Mutating a minibinder against a Streptomyces SUKH-4 immunity protein

Target sequence: MSPKLTYAIQSLKGLRNDPARRFLGDVGLPADNLLFGFAEPIARQVEAYGSEREFIRVGESGDDEEFCVDIDTGEVVCINLADASVWHVSESPEKFLACLEEFTSRYPYGESASELEDREVMANTLKEALLAIDATVFDEDPGYWYTILGDVAIGDYSEE

Starting binder sequence: MSKRRLSPEELERRVRGRIRRGGLGKLPDDDKRAFVEVVRELQDSDLDELDDDDFERLYARVSEVVPPEIRGNPGLYEAARSAFDIVRRVRRR

The two are predicted to dock like this:
């Protein structure tokens, strides 16, 4: 079980979705994870899927991407700060945590000498496990988790 | 002894993801598709090993097919490098 950090209730003001707010305040998200960097909440407002949506940042990726939670629905998205583009990540913070833990529990994804076919099997096995946790994670194609699967398949998360 | 390659669908999926990661996700679809096609040509090539000269050739060709206003964009270079690495790694074991 990876250590988690909770978010202060004051920093979650504006998160109207009760399940998401309670989860982030009571359980939290990983302090240290291969895919997720814990970050101070910041209000974000971007156009997504044809409408203006409001989010609260909860984390970062190392590639100028932020994980954010929709204040009304609790949806977790990834926002690329360079162009404000938005990808669906998970339908809730609870399922997002479960997906992050599932990814990490399988690390490392093979050795540097592993065959391409073996890495593709690992990526496909991860795909099925993620779908069992959150049926929405592959609703976009291309999408956030498809990119992670592709990284697994080419060895980015193998034992060095 | 054929070179390993991704299916057209899988290659497109991964290249489009790298375009978005480079901050170019809002490019018109025709421009993204043109980028994907350049990478598909690389994957279909008979080159034995892909080296830095092959990358520079790929990047030059990508620059020719995208709108001129993004040709100096660091995100374009990053997306092209990442796409090149996908093809190179798929060929390896």
């Amino acid at each position: 079980m990876s250590p988690k950090l909770t978010y202060a209730i004051q920093s979650l003001k504006g998160l109207r979705n009760d399940p998401a707010r309670r989860f982030l305040g009571d359980v939290g998200l990983p302090a240290d994870n291969l895919l997720f960097g814990f970050a101070e909440p910041i209000a974000r407002q971007v156009e997504a899927y044809g409408s203006e949506r409001e989010f609260i940042r909860v984390g970062e990726s190392g590639d100028d991407e932020e994980f954010c939670v929709d204040i009304d629905t609790g949806e977790v998205v990834c926002i690329n700060l360079a162009d404000a583009s938005v990808w669906h990540v998970s339908e809730s913070p609870e399922k997002f945590l479960a997906c992050l833990e599932e990814f990490t529990s399988r690390y490392p994804y093979g050795e540097s000498a592993s065959e391409l076919e073996d890495r593709e099997v690992m990526a496909n096995t991860l795909k099925e496990a993620l779908l069992a946790i959150d049926a929405t994670v592959f609703d976009e194609d291309p999408g956030y988790w498809y990119t992670i699967l592709g990284d697994v398949a080419i060895g980015d998360y193998s034992e060095e | 002894m054929s070179k390993r390659r991704l299916s057209p669908e899988e290659l497109e999926r991964r290249v489009r993801g790298r375009i978005r990661r480079g901050g170019l996700g809002k490019l018109p679809d025709d421009d993204k598709r043109a980028f994907v096609e350049v990478v598909r040509e690389l994957q279909d090539s008979d080159l034995d090993e892909l080296d830095d000269d092959d990358f520079e050739r790929l990047y030059a060709r990508v620059s020719e097919v995208v709108p001129p206003e993004i040709r100096g964009n660091p995100g374009l270079y990053e997306a092209a490098r990442s796409a090149f690495d996908i093809v190179r790694r798929v060929r390896r074991r």

The target was a SUKH-4 immunity protein from Streptomyces, possibly one domain of it, and the binder was a helical miniprotein of 93 residues. The site combined acidic target residues, including Glu65, Asp83, Glu120, Asp141, Asp151 and Asp156, with nonpolar surface at Trp87, Leu116, Pro142, Tyr146 and Ile154. The binder met it mainly through its arginine-rich helix 1, helped by the neighboring loops and helix 4.

All structures and outcomes here were computed by prediction, and none was measured in an experiment. Each round mutated the best design so far, called the reference, and was compared with it.

Round 1 made R20F in helix 1. Binder Arg20 had formed a salt bridge with target Glu65, hydrogen-bonded to Cys78, Asn80 and Ser85, and rested against Trp87. The mutation was evaluated for its predicted effect on binding, and the call was strongly favorable, making this the reference. Phe20 kept the backbone hydrogen bond to target Asn80 and lay against Asn80, Ser85, Val86 and Trp87. This strand surface probably suited a flat ring better than a flexible, charged chain, even at the cost of a salt bridge.

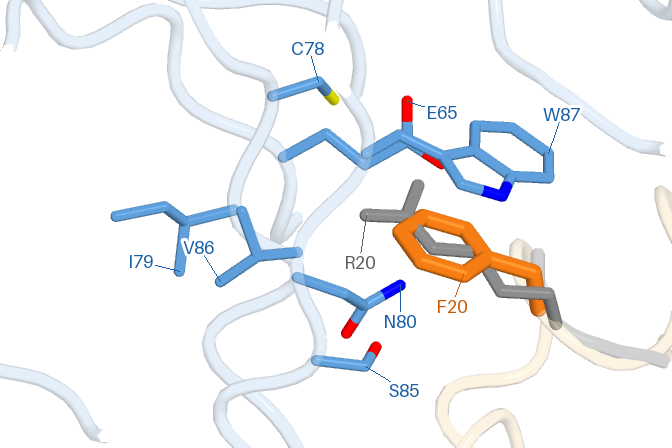
R20F is shown with the old side chain in gray, the new one in orange and target residues in blue, including Glu65, Asn80, Ser85, Val86 and Trp87. These views use one predicted model apiece and draw its polar contacts as dashes; the text counts only contacts that most of the models share.

Round 2 made R13M in helix 1, where binder Arg13 had touched target Asp141, Pro142 and Tyr146 and paired its charge with Asp141. What R13M did, in the prediction, was reduce binding, and it was dropped. Methionine touched the same residues but could not form the salt bridge, which suggested that the charge mattered.

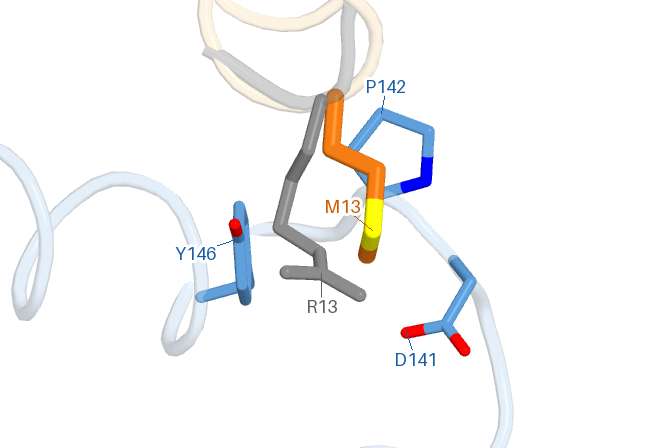
R13M is shown beside target Asp141, Pro142 and Tyr146.

Round 3 made R14Q. Binder Arg14, also in helix 1, had formed a salt bridge with target Glu120 and lain against Gly150. For this variant, the interface was predicted to bind better, and it became the reference. Gln14 exchanged those contacts for a hydrogen bond to the backbone of target Tyr146. A shorter, neutral amide may have fitted more comfortably against the target helix.

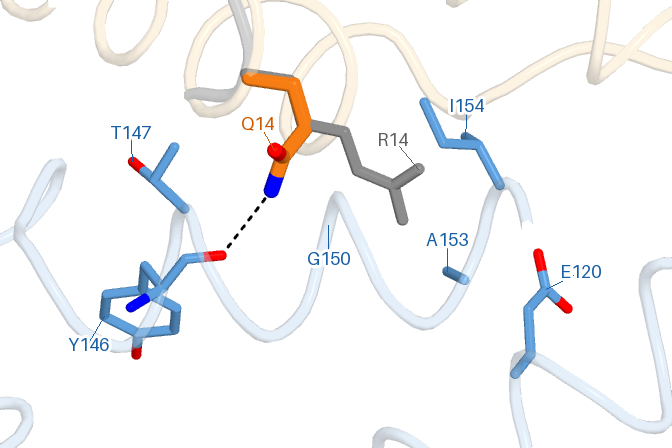
R14Q is shown with target Glu120, Tyr146 and Gly150.

Round 4 made R18D in helix 1, where binder Arg18 had contacted target Thr147 and formed a salt bridge with Asp151. Against the reference, R18D was predicted to leave a far poorer binder, and it was discarded. Asp18 held no lasting contact, and among other shifts binder Gln14 lost its hydrogen bond. The likely cause was the broken ion pair, perhaps with repulsion from target Asp151.

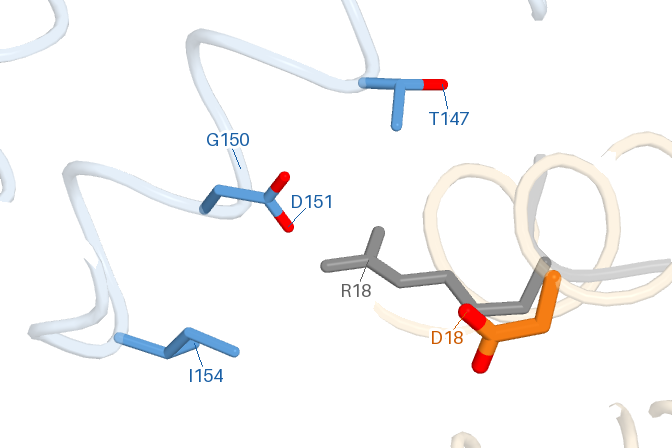
R18D is shown with target Thr147, Gly150, Asp151 and Ile154.

Round 5 made R18N, replacing the same partner of target Thr147 and Asp151 with a neutral amide. The call on predicted binding was strongly unfavorable, so the binder kept Arg18. Asn18 also failed to engage the target, and the Gln14 hydrogen bond disappeared again. Repulsion alone therefore could not explain both results, and the position appeared to need arginine's reach and positive charge.

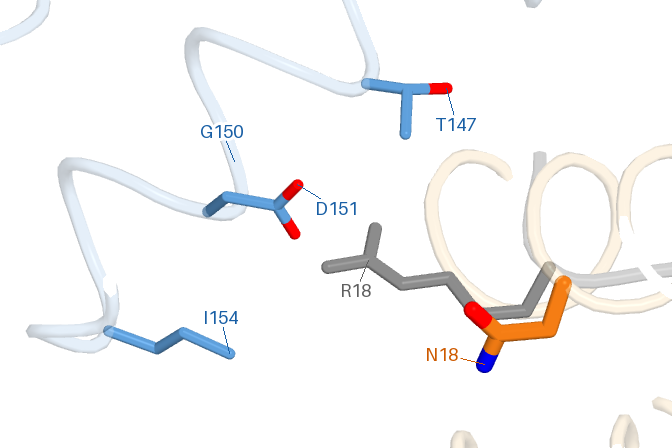
R18N is shown with target Thr147, Gly150, Asp151 and Ile154.

Round 6 made R93K at the binder's C-terminus, where Arg93 had touched target Leu116 and sat near the like-charged Arg119. What R93K did, basically, was leave predicted binding as it was, and it was not adopted. Lys93 contacted target Glu115 and Leu116 and formed a salt bridge with Glu115. An ion pair at a presumably mobile chain end may have been worth little.

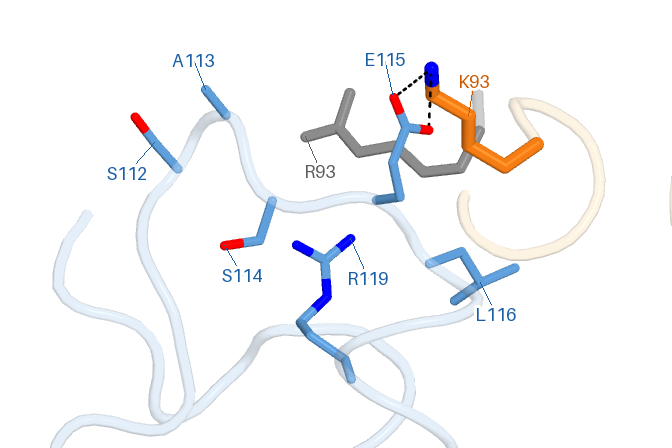
R93K is shown near target Glu115, Leu116 and Arg119.

Round 7 made K26H in the loop after helix 1. Binder Lys26 had made hydrogen bonds with target Asp83 and lain against Asp83 and Ser85. The modelled interface bound about as well as before, and the reference stood. His26 reproduced all these contacts, so a full positive charge seemed unnecessary here.

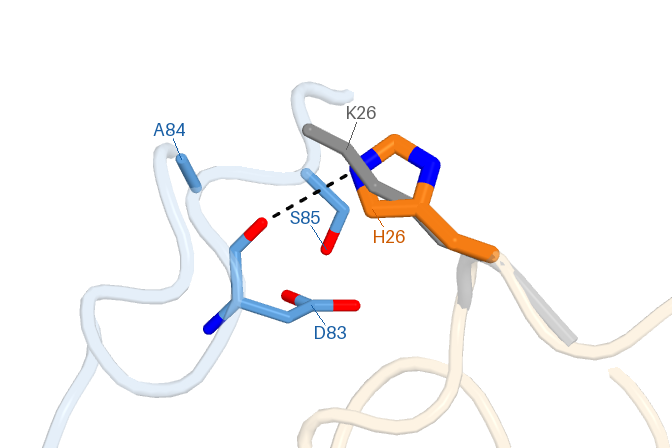
K26H is shown with target Asp83, Ala84 and Ser85.

Round 8 made F20H+R89K. Binder Phe20 had covered target Asn80 and Ser85 through Trp87, while binder Arg89, in helix 4, had touched target Ile154 and hydrogen-bonded to its backbone. The pair was predicted to give a better binder and became the reference. His20 kept the backbone bond to target Asn80 and the packing with Ser85 and Trp87. Lys89 stayed against target Ile154 and formed a salt bridge with Asp156. Elsewhere, binder Lys3 gained contacts with target Leu116 and Glu120, while binder Lys26 lost part of its hold on target Asp83. Keeping a ring while adding ion pairs may have helped, but neither mutation could be credited alone.

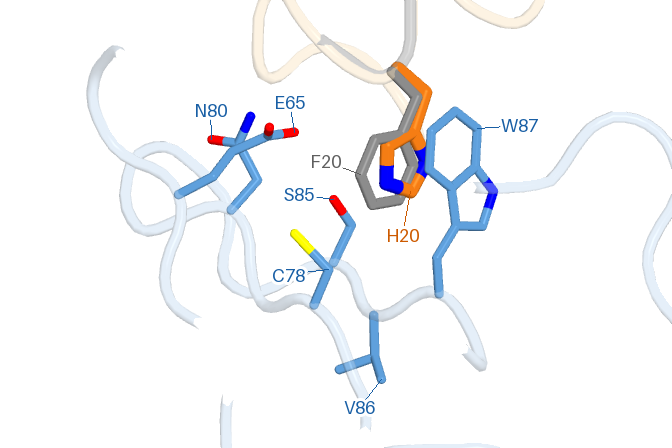
F20H is shown with target Asn80, Ser85, Val86 and Trp87.

Round 9 made K3R in the N-terminal loop, where binder Lys3 had touched target Leu116, Glu117 and Glu120, forming a salt bridge with the last. The predicted effect on binding was neutral, and lysine stayed. Arg3 retained only the salt bridge, suggesting that the packing here contributed little.

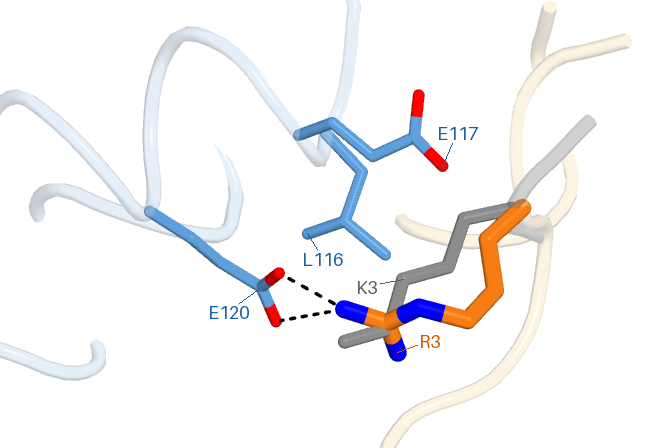
K3R is shown with target Leu116, Glu117 and Glu120.

Round 10 made R5E+R13E. Binder Arg5, in the N-terminal loop, had only grazed target Leu116, whereas binder Arg13 had engaged target Asp141, Pro142 and Tyr146. What the pair did was sharply reduce predicted binding, and it was rejected. Glu5 had no stable partner. Glu13 still touched target Tyr146 but placed a negative charge beside Asp141, and binder His20 lost its bond to target Asn80. Charge reversal at position 13 was a plausible cause, although its share was not isolated.

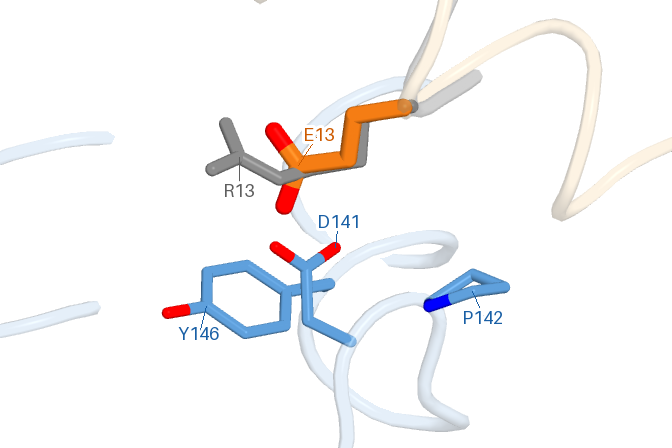
R13E is shown with target Asp141, Pro142 and Tyr146.

Round 11 made K26Y. In this reference, binder Lys26 had hydrogen-bonded to the backbone of target Asp83 and touched Ser85. The variant's interface was predicted to bind worse, and it was set aside. Tyr26 merely brushed target Asp83, and binder Gly25 lost its bond to that residue. Binder Arg21 also switched its salt bridge from target Asp151 to Glu65. Since histidine had been tolerated, the larger ring probably fitted this loop poorly.

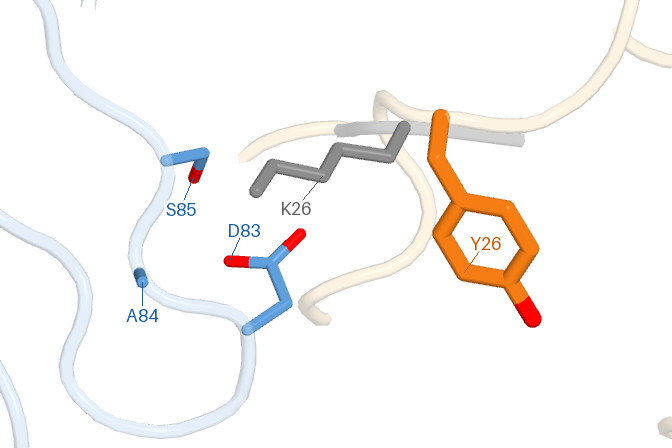
K26Y is shown with target Asp83, Ala84 and Ser85.

Round 12 made R13F, replacing the binder arginine that paired with target Asp141 and lay along Pro142 and Tyr146. Against the reference, it was predicted to leave a much poorer binder and was not kept. Phe13 touched only target Tyr146, and binder Lys3 came away from target Leu116 and Glu120. A ring apparently replaced neither the charge nor the extended packing of arginine.

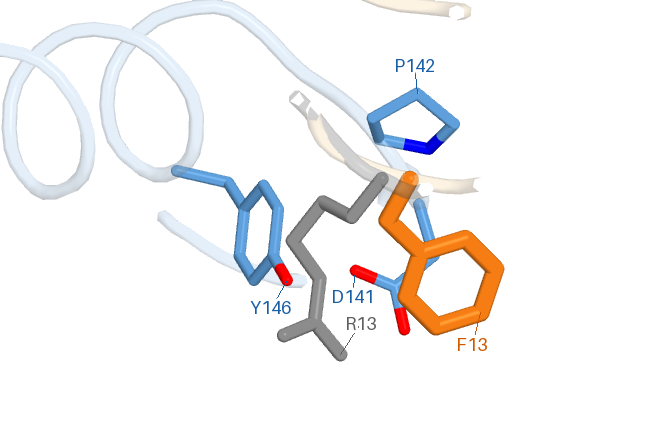
R13F is shown with target Asp141, Pro142 and Tyr146.

Round 13 made G22A in helix 1, where binder Gly22 had made glancing contact with target Asn80. The call on predicted binding was neutral, and the reference stood. Ala22 remained just as peripheral. Binder Gln14 lost its hydrogen bond to target Tyr146 without evident cost, a warning against giving that bond too much weight.

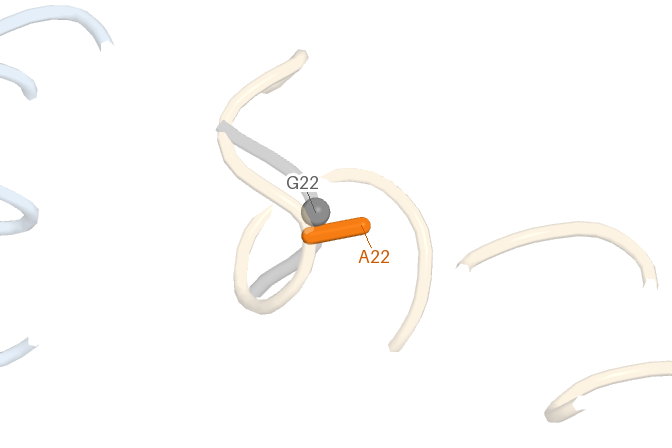
G22A is shown with no target residue close enough to be drawn.

Round 14 made E78N in helix 4, where binder Glu78 had no persistent contact with the target. What E78N did was leave computed binding about where it was, and it was not carried forward. Asn78 found no partner either, as expected for a position outside the interface.

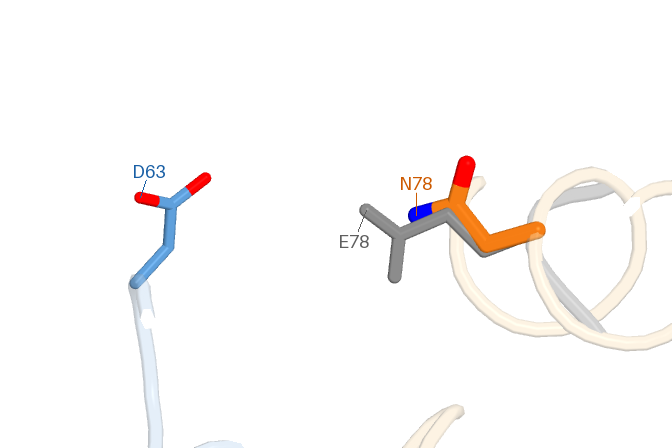
E78N is shown with target Asp63.

Round 15 made Q14Y. Binder Gln14 had hydrogen-bonded to the backbone of target Tyr146 and rested on Gly150. For this variant, the modelled interface bound worse, so glutamine stayed. Tyr14 kept only the Gly150 contact. Binder Arg13 lost touch with target Pro142, and binder Val90 with target Leu116 and Ile154, suggesting that the bulky ring disturbed the surrounding fit.

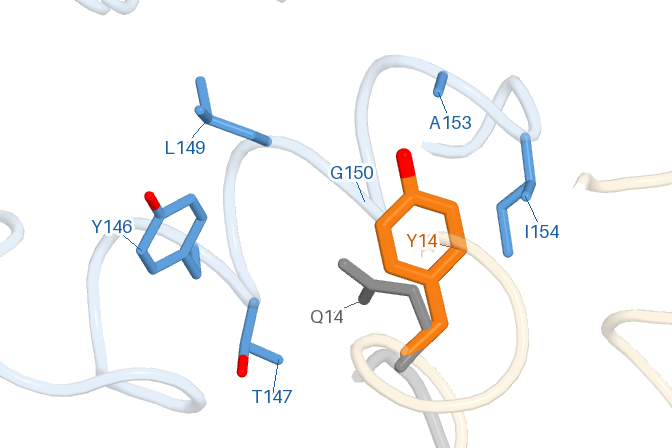
Q14Y is shown with target Tyr146, Gly150 and Ile154.

Round 16 made R13M+L24P. Binder Arg13 had held target Asp141, Pro142 and Tyr146, while binder Leu24, in the loop after helix 1, had scarcely reached target Asp83. The pair was predicted to give a far poorer binder and was discarded. The binder could not be placed reliably on the target, so no contacts explained the result. R13M alone had cost less on an earlier reference, hinting that proline's restricted backbone added to the damage.

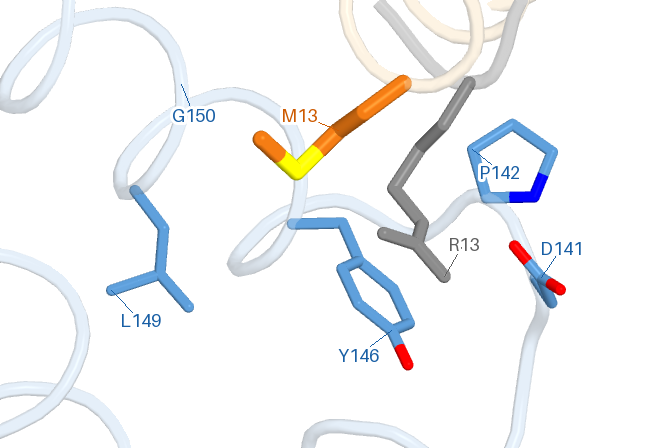
R13M is shown with target Asp141, Pro142, Tyr146, Leu149 and Gly150.

Round 17 made K89L, where binder Lys89 had lain against target Ile154 and paired with Asp156. The predicted effect on binding was unfavorable, and lysine was retained. Leu89 preserved the packing but lost the salt bridge, and binder Lys3 lost its contacts with target Leu116 and Glu120. Nonpolar contact alone seemed insufficient here.

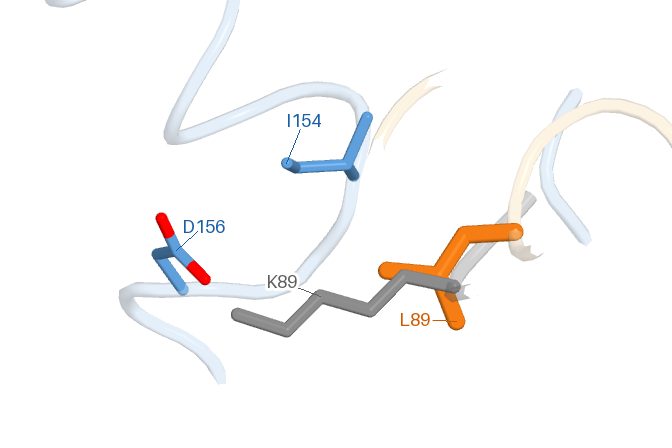
K89L is shown with target Ile154 and Asp156.

Round 18 made Q14L+V90F. Binder Gln14 had engaged target Tyr146 and Gly150, and binder Val90, in helix 4, had sat against target Leu116 and Ile154. What the pair did was greatly reduce predicted binding, and it was rejected. Leu14 only skimmed glutamine's former partners. Phe90 added contacts with target Glu120 and Ala153, while binder Arg4 replaced Lys3 in the salt bridge to Glu120. Either a poor fit at position 14 or crowding at position 90 could have been responsible.

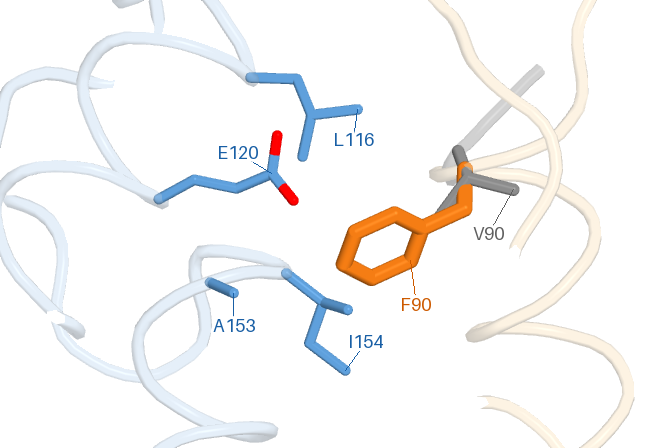
V90F is shown with the old binder laid onto the new pose, beside target Leu116, Glu120, Ala153 and Ile154.

The best design overall came from round 8 and carried R14Q+R20H+R89K relative to the start. It was predicted to bind far better than the starting design, with a confidently modelled interface.

Final binder sequence: MSKRRLSPEELERQVRGRIHRGGLGKLPDDDKRAFVEVVRELQDSDLDELDDDDFERLYARVSEVVPPEIRGNPGLYEAARSAFDIVRKVRRR

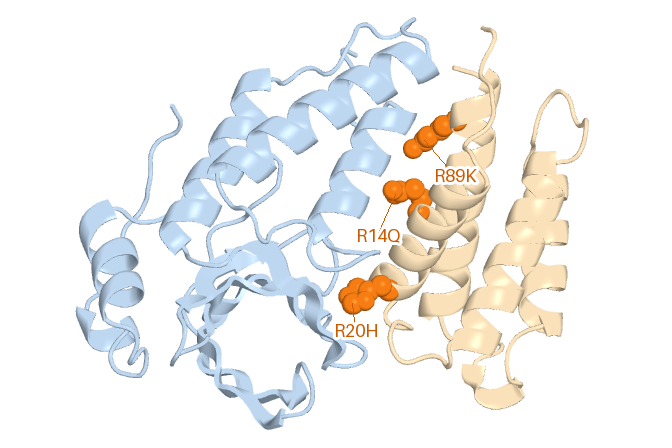
The final complex is shown with the target in pale blue, the binder in pale orange and the side chains that differ from the start as orange spheres.

Taken together, the predictions favored long, positive binder side chains facing the target's aspartates: Arg13 at Asp141, Arg18 at Asp151 and Lys89 at Asp156. Binder Arg21 also paired with target Asp151, though it was never varied. Positive charge was not preferred everywhere. The predictions favored a ring at binder position 20, phenylalanine or histidine, against target Ser85 and Trp87, with histidine tested only alongside R89K. At position 14 they favored glutamine, beside target Tyr146 and Gly150. Lysine or histidine served at position 26, next to target Asp83, and binder Leu6, Ile86 and Val90 covered the nonpolar patch at target Leu116 and Ile154.

The predictions disfavored removing or reversing the charge at binder positions 13 and 18, placing leucine at 89, and putting tyrosine at 14 or 26. Glutamate at 5, leucine at 14, proline at 24 and phenylalanine at 90 remained suspect, having appeared only in unfavorable pairs. The mild changes tried at positions 3, 22, 78 and 93 offered no predicted gain.